The starting design was a nanobody of 124 residues, set against the catalytic subunit of molybdopterin synthase through its CDR loops and part of its framework. Nothing was assayed: all structures and effects on binding were a model's predictions.

Target sequence: MSVELVNGPFDPWARLARAQANLTSQTQCGACAVFVGSMRDFNEGDAVNDMTLEHYPGMTERALSRIVAEAEERWPLGEALIAHRVGPITPGESIVLTAVWSAHREAAFAACRYLIEELKHRAPFWKKETLTAGGTRWVTRNTPAGDGTDQSAGASS

Starting nanobody: QVQLQESGGGLVQPGGSLRLSCAASGFTSDDYFDSWVRQAPEKGLEWVSTINDDGSEIYYKDSVKGRFTVSRDNAKNTLYLQMNSLKPEDAAQYYCARIFEEYRGGRPSSKILRGQGTQVTVSS

Backbone model:
């Protein structure tokens, strides 16, 4: 399955190894590009204890599947994969794996980057962060400085 | 720009029914989804149900299947949630949310708009 939502502890390295073992075109793929995203213990200037990642079942899978399909149309890929965790997450735990296999490295890098950049903009995840100083904060996206992504969520009118 | 306003909350006994409404105003692009989400005090936001723009795709949280029905009337720009056989665990602030892609500098991004919410209380 090229898109997976994981509702618990997530080991991207085991998931990647399983995908490689099941690859039907392995002898034709000279390149594999991988991105793994993890939860940091610090966000928006605050120390963070944990977060809960919510999403829209059905819609999330459709959005991620569209992104994979777009990558497969744009680059000659052997296999493409997004695995994303939802639910409670603590610092240091993995959140997302994107992986692409292709004949040559150029397509692998380009497509893998496409997967992660598009999902950051298009997958409808919500975050609730529990701060070390106390309280909670809802964040629609975790955007590093300088990437240009708008993370505003609709507020009450 | 889209604005959402929920209504129809109230106090109901276990086993009772309520119908929530969400009035949408403003421009809406094609290919969007409307959802009902809820939040009880000191709990996270919880997804309940989703319906797409023309009503052809509908999804429910397992715990509400068979009890809740989401629907829309596009002539009135209104989303509905019919809640039957209400349980104490259904008590929450209910919000409607609209999820759509918005282009900024030619790049699509997901945007979520949410109303003020309406309170549902279930007690004997």
């Amino acid at each position: 399955m090229s898109v997976e939502l994981v509702n618990g502890p997530f080991d991207p390295w085991a998931r990647l190894a399983r995908a490689q073992a099941n690859l039907t075109s392995q002898t034709q793929c000279g390149a594999c590009a991988v991105f793994v995203g993890s939860m940091r213990d610090f966000n928006e200037g605050d120390a963070v204890n944990d977060m809960t990642l919510e999403h829209y079942p059905g819609m999330t899978e459709r959005a991620l599947s569209r992104i994979v399909a777009e990558a497969e149309e744009r680059w000659p890929l052997g296999e493409a994969l997004i695995a994303h965790r939802v639910g409670p997450i603590t610092p240091g735990e993995s959140i997302v794996l994107t992986a692409v296999w292709s004949a040559h490295r150029e397509a692998a890098f380009a497509a893998c980057r496409y997967l992660i950049e598009e999902l950051k903009h298009r997958a409808p995840f919500w975050k609730k962060e529990t701060l070390t100083a106390g309280g909670t904060r809802w964040v629609t996206r975790n955007t590093p400085a300088g990437d240009g992504t708008d993370q505003s969520a609709g507020a009450s009118s | 720009q889209v604005q959402l306003q929920e209504s129809g909350g109230g106090l109901v006994q276990p086993g009772g029914s309520l119908r929530l409404s969400c009035a949408a105003s403003g421009f809406t692009s094609d290919d969007y989804f409307d959802s009902w989400v809820r939040q009880a005090p000191e709990k996270g936001l919880e997804w309940v149900s989703t319906i797409n723009d023309d009503g052809s795709e509908i999804y429910y949280k397992d715990s509400v299947k068979g009890r809740f029905t989401v629907s829309r009337d596009n002539a009135k720009n209104t989303l509905y949630l019919q809640m039957n056989s209400l349980k104490p665990e259904d008590a929450a602030q209910y919000y409607c949310a609209r999820i759509f892609e918005e282009y900024r500098g030619g790049r699509p991004s997901s945007k979520i708009l949410r109303g003020q919410g309406t309170q549902v209380t279930v007690s004997s």

With each chain numbered sequentially, binder S35, W47, I99 and I112 surrounded target Y56, while binder F33 and I99 lay against target M59. Binder D31, E57 and E101 formed salt bridges with target R66, R62 and R122, respectively. Framework V37 and L45 rested on target W126.

The first mutant changed the binder's D to W at position 31, T to W at position 50 and E to Q at position 57. D31 and E57 had paired with target arginines, and T50 had grazed target Y56. Predicted affinity fell sharply. No reliable pose emerged, but lost charge pairing and crowding near target Y56 were plausible causes.

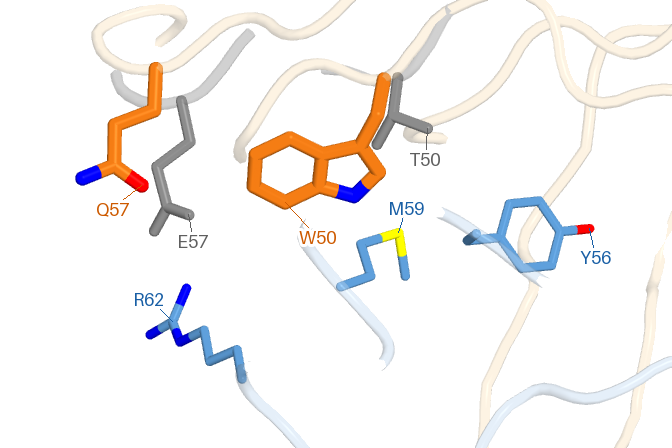
T to W at position 50 and E to Q at position 57 are overlaid on the earlier pose near target Y56, M59 and R62, with old side chains gray, new ones orange and target residues blue. Only one of the repeated predictions is pictured each time, with dashes for its possible hydrogen bonds; the text goes by what most predictions agree on, which may be fewer bonds.

The starting sequence, still the working design, next received D to F at position 31 and S to L at position 35, where it had contacted target R66 and Y56. Predicted affinity fell, and the binder's placement was uncertain. Like tryptophan, phenylalanine could not replace the charge of D31, which may have mattered.

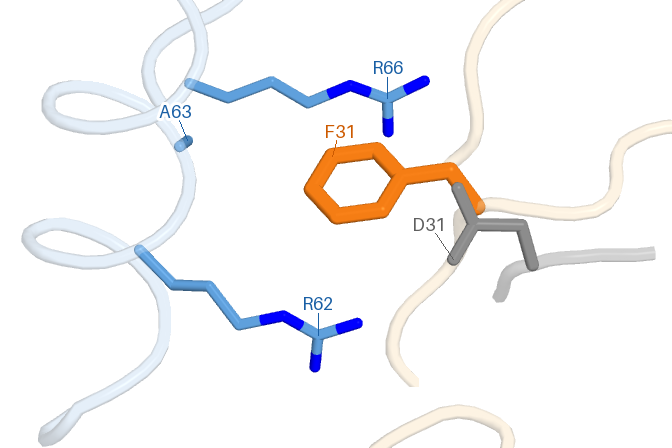
D to F at position 31 is shown with target R62, A63 and R66.

In CDR3, E to D at position 101 came with E to R at position 102. E101 had paired with target R122, whereas E102 had no stable partner. The result was a fall in predicted affinity, without a dependable structure. The added positive charge may have suited this arginine-rich surface poorly.

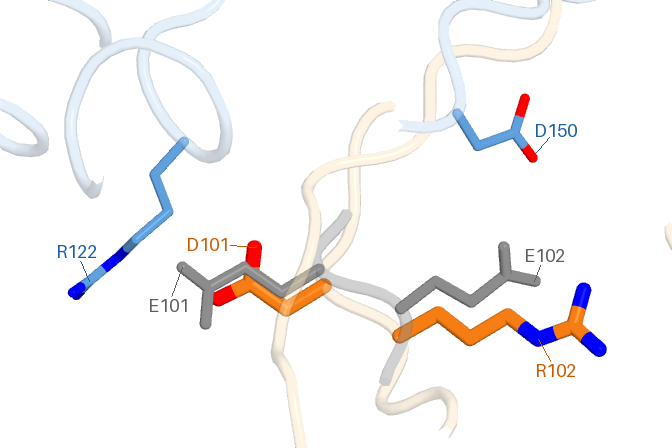
E to D at position 101 and E to R at position 102 are overlaid on the earlier pose near target R122 and D150.

F to Y at position 33 and I to L at position 112 altered the residue lying on target M59 and R62 and one lying on target Y56. Predicted affinity fell. The new contacts could not be established, though a snug site may resist even an added hydroxyl or a shifted branch.

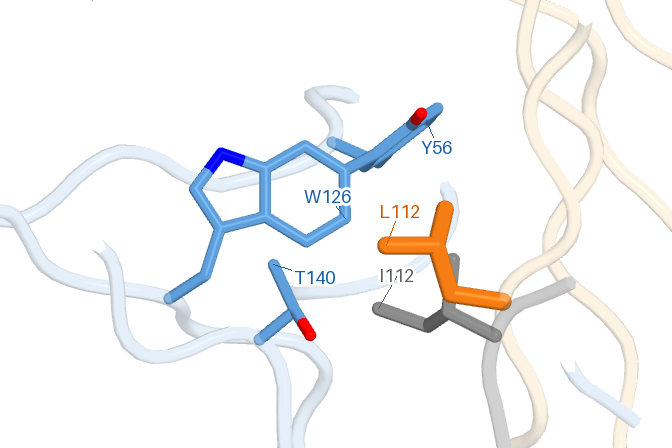
I to L at position 112 appears beside target Y56 and W126.

Another mutant combined T to W at position 50, R to T at position 107 and I to W at position 112. T50 and I112 had bordered target Y56, and R107 had brushed target E117, E118 and H121. Predicted affinity fell steeply, leaving no trustworthy pose. Both mutants carrying W50 had fared badly, suggesting limited room there, although neither isolated it.

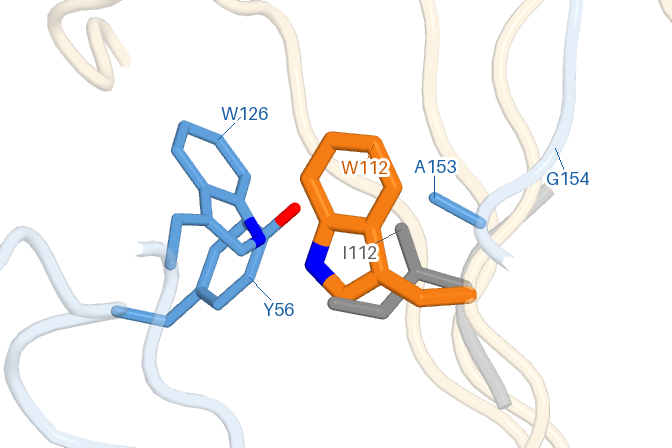
I to W at position 112 is overlaid on the earlier pose near target Y56 and W126.

F to L at position 33, over target M59 and R62, was paired with E to Y at position 102, which lacked a lasting contact. A large fall in predicted affinity followed. The pose was unresolved, but leucine may have covered the target less well than the flat ring.

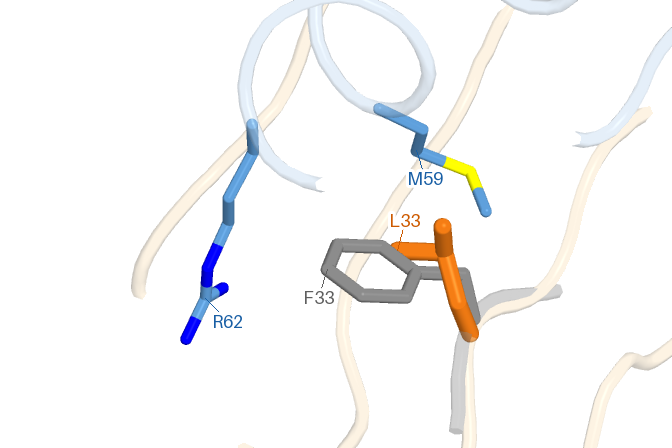
F to L at position 33 is overlaid on the earlier pose near target M59 and R62.

F to L at position 33 was then tried with L to H at position 113, another site without a regular partner. Predicted affinity fell, again with uncertain placement. The shared loss of F33 was the likeliest cause, though the companion mutations could have contributed.

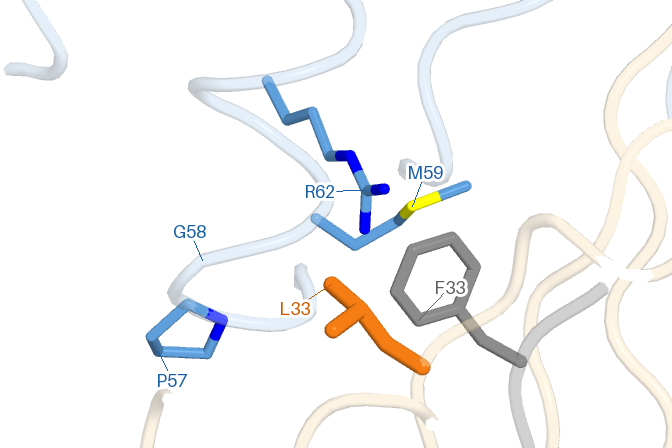
F to L at position 33 is shown with target P57, G58, M59 and R62.

Next came E to W at position 101, S to A at position 110 and I to V at position 112. E101 had paired with target R122, S110 had touched target H121 and R122, and I112 had met target Y56. Predicted affinity rose, and this became the working design. In a shifted pose, W101 lay against target M59 and R122 and hydrogen-bonded to the latter's backbone. A110 kept the backbone hydrogen bond to target H121, while V112 only skimmed target Y56. Tryptophan's broad ring may have compensated for the salt bridge, but the credit could not be divided.

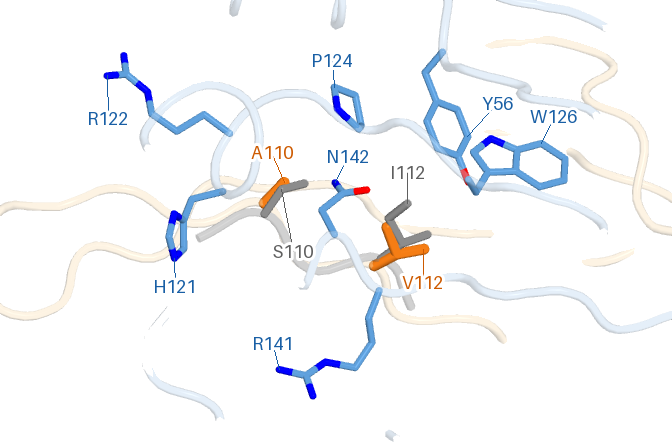
S to A at position 110 and I to V at position 112 appear with target Y56, H121, R122 and P124.

I to E at position 99 was combined with R to L at position 107. I99 had rested on target Y56 and M59, and R107 by now formed a salt bridge with target E118 and a hydrogen bond with target H121. Predicted affinity fell heavily, and no pose was convincing. Burying a charge among hydrophobic residues and removing the arginine's polar contacts were both probably costly.

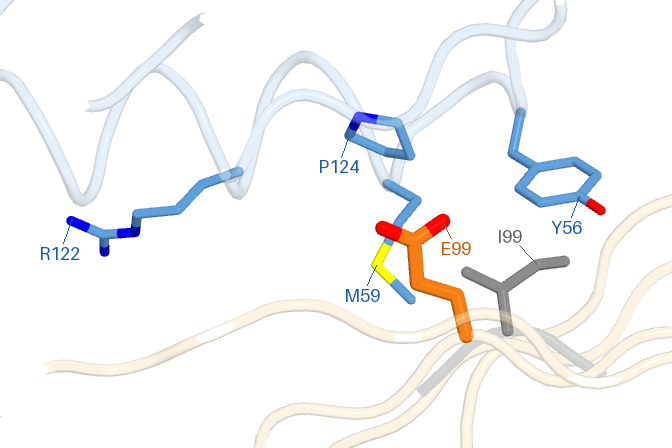
I to E at position 99 is shown among target Y56, M59, R122 and P124.

The following mutant carried F to I at position 33, I to P at position 99 and Y to W at position 103. F33 and I99 had both touched target M59, while Y103 had no consistent contact. Predicted affinity fell far below that of the working design. Without a reliable structure, disrupted packing around target M59 remained only a likely explanation.

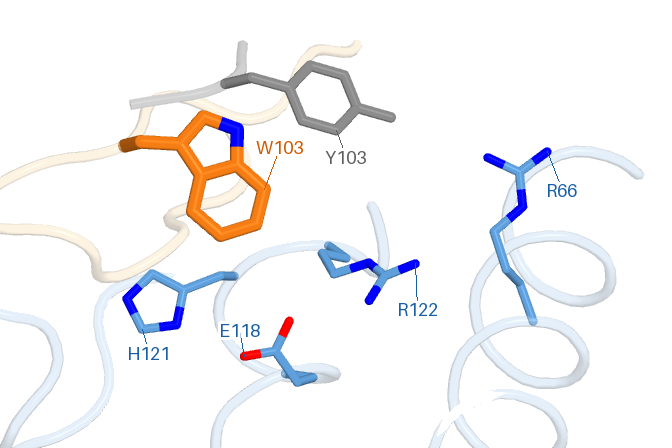
Y to W at position 103 is overlaid on the earlier pose near target R66, E118, H121 and R122.

Y to E at position 103 accompanied S to H at position 109. Y103 had no settled partner, and S109 had lightly touched target H121. Predicted affinity rose, and both mutations were kept. E103 remained unengaged, but H109 lay against target H121 and D147. Binder F33, W101 and V112 also gained contacts with target G58, R62 and Q151, respectively. Histidine may have filled space that serine left empty, and glutamate may have improved the overall charge match.

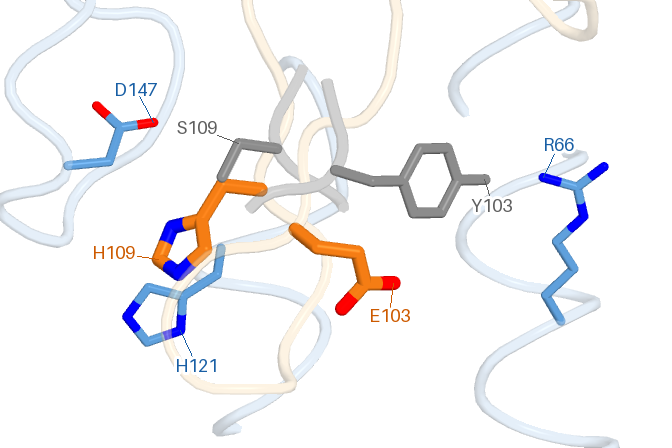
S to H at position 109 and Y to E at position 103 appear with target R66, H121 and D147.

Y to L at position 59 and R to L at position 107 replaced a ring on target P57 and G58 and the partner of target E118 and H121. Predicted affinity fell. The pose moved, L59 retained only target P57, and L107 scarcely reached the arginine's former partners. These losses apparently outweighed new contacts elsewhere.

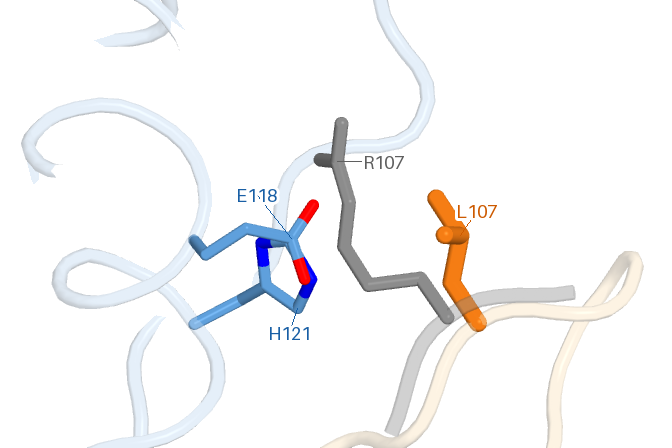
R to L at position 107 is shown near target E118 and H121, with the old binder overlaid on the new pose.

W to E at position 101 was tested with R to S at position 104 and H to Q at position 109. W101 had spanned target M59, R62, A63 and R122, R104 had grazed target D147, and H109 had met target H121 and D147. Predicted affinity held about level, and the working design stayed. E101 formed salt bridges with target R66 and R122, while Q109 made only glancing contacts and S104 none that lasted. Charge pairing perhaps offset the lost packing.

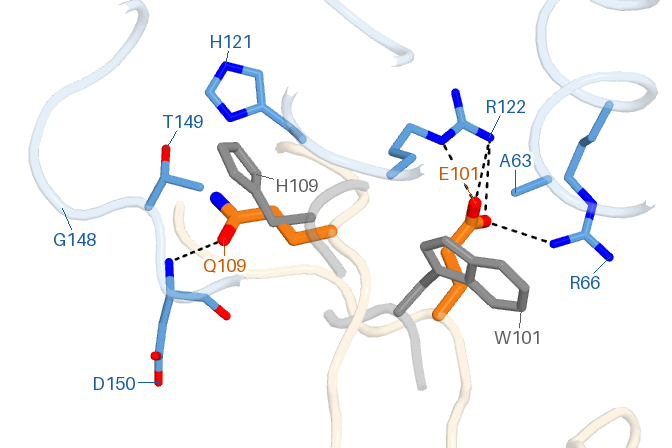
W to E at position 101 and H to Q at position 109 appear with target A63, R66, H121 and R122.

D to E at position 53, previously without a stable contact, came with I to L at position 99, on target Y56 and M59. A rise in predicted affinity made this the working design. E53 formed a salt bridge with target R62, plausibly through its longer reach, and L99 kept the same partners. Binder L45 and V112 lost contact with target W126 and Q151, respectively.

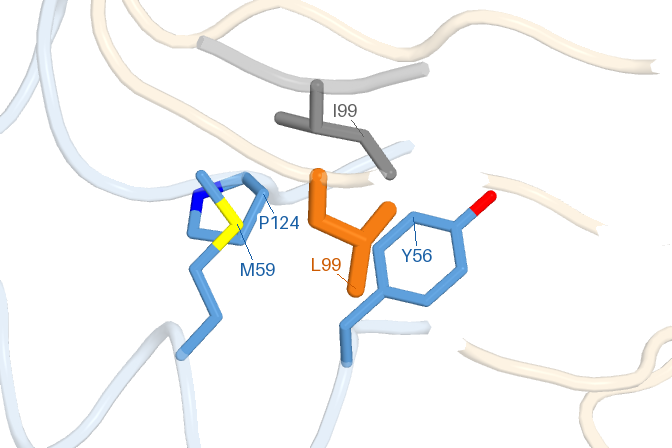
I to L at position 99 is shown with target Y56, M59 and P124.

Y to F at position 59, on target P57 and G58, was paired with L to I at position 99, on target Y56 and M59. Predicted affinity fell. Both residues kept those partners and I99 added target P124, so the contacts did not explain the result.

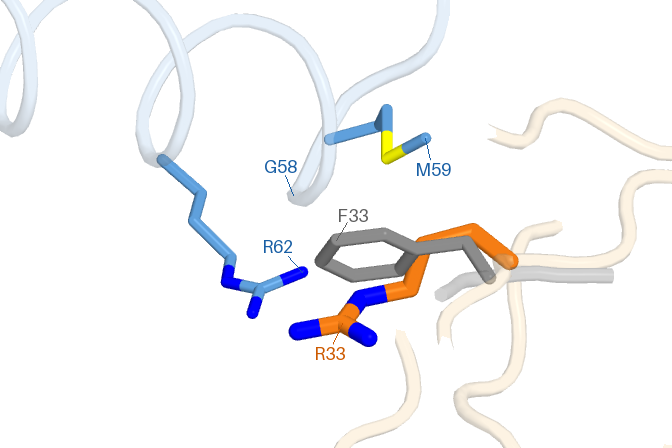
F to R at position 33 is shown with target G58, M59 and R62.



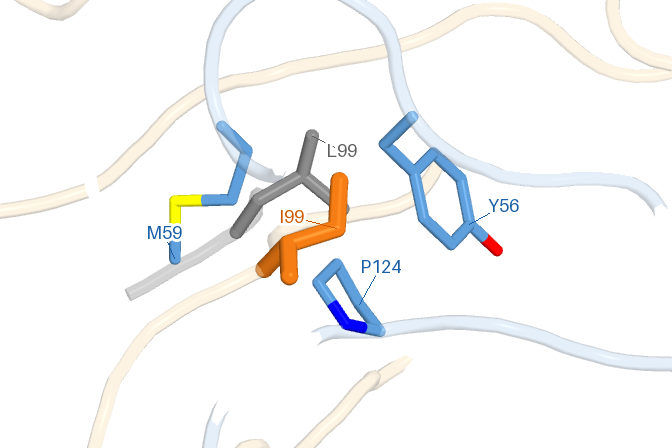
L to I at position 99 is shown with target Y56, M59 and P124.

Just before that mutant, the same working design had received F to R at position 33 and Y to H at position 59, replacing rings that together covered target P57, G58, M59 and R62. Predicted affinity fell sharply, with no dependable pose, perhaps because the new arginine faced target R62.

The best design overall, with predicted affinity far above the start, carried E53, L99, W101, E103, H109, A110 and V112: QVQLQESGGGLVQPGGSLRLSCAASGFTSDDYFDSWVRQAPEKGLEWVSTINEDGSEIYYKDSVKGRFTVSRDNAKNTLYLQMNSLKPEDAAQYYCARLFWEERGGRPHAKVLRGQGTQVTVSS

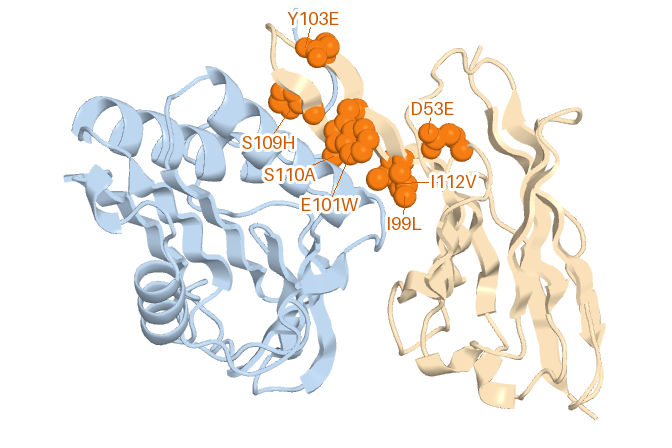
The whole final complex shows the target in pale blue, the binder in pale orange and side chains changed from the start as orange spheres.

The predictions favored a hydrophobic center over target Y56 through M59, built from binder F33, W47, Y59 and an aliphatic residue at position 99. Beside it, they favored acidic residues at positions 31, 53 and 57, facing target R62 and R66. In CDR3, R107, H109 and the backbone at position 110 engaged the target helix bearing E118 and H121, while position 101 could reach target R122 with either tryptophan or glutamate. Although no mutation was tested alone, the predictions argued against replacing F33 or R107, removing the acid at position 31, putting tryptophan at position 50, or placing glutamate or proline at position 99.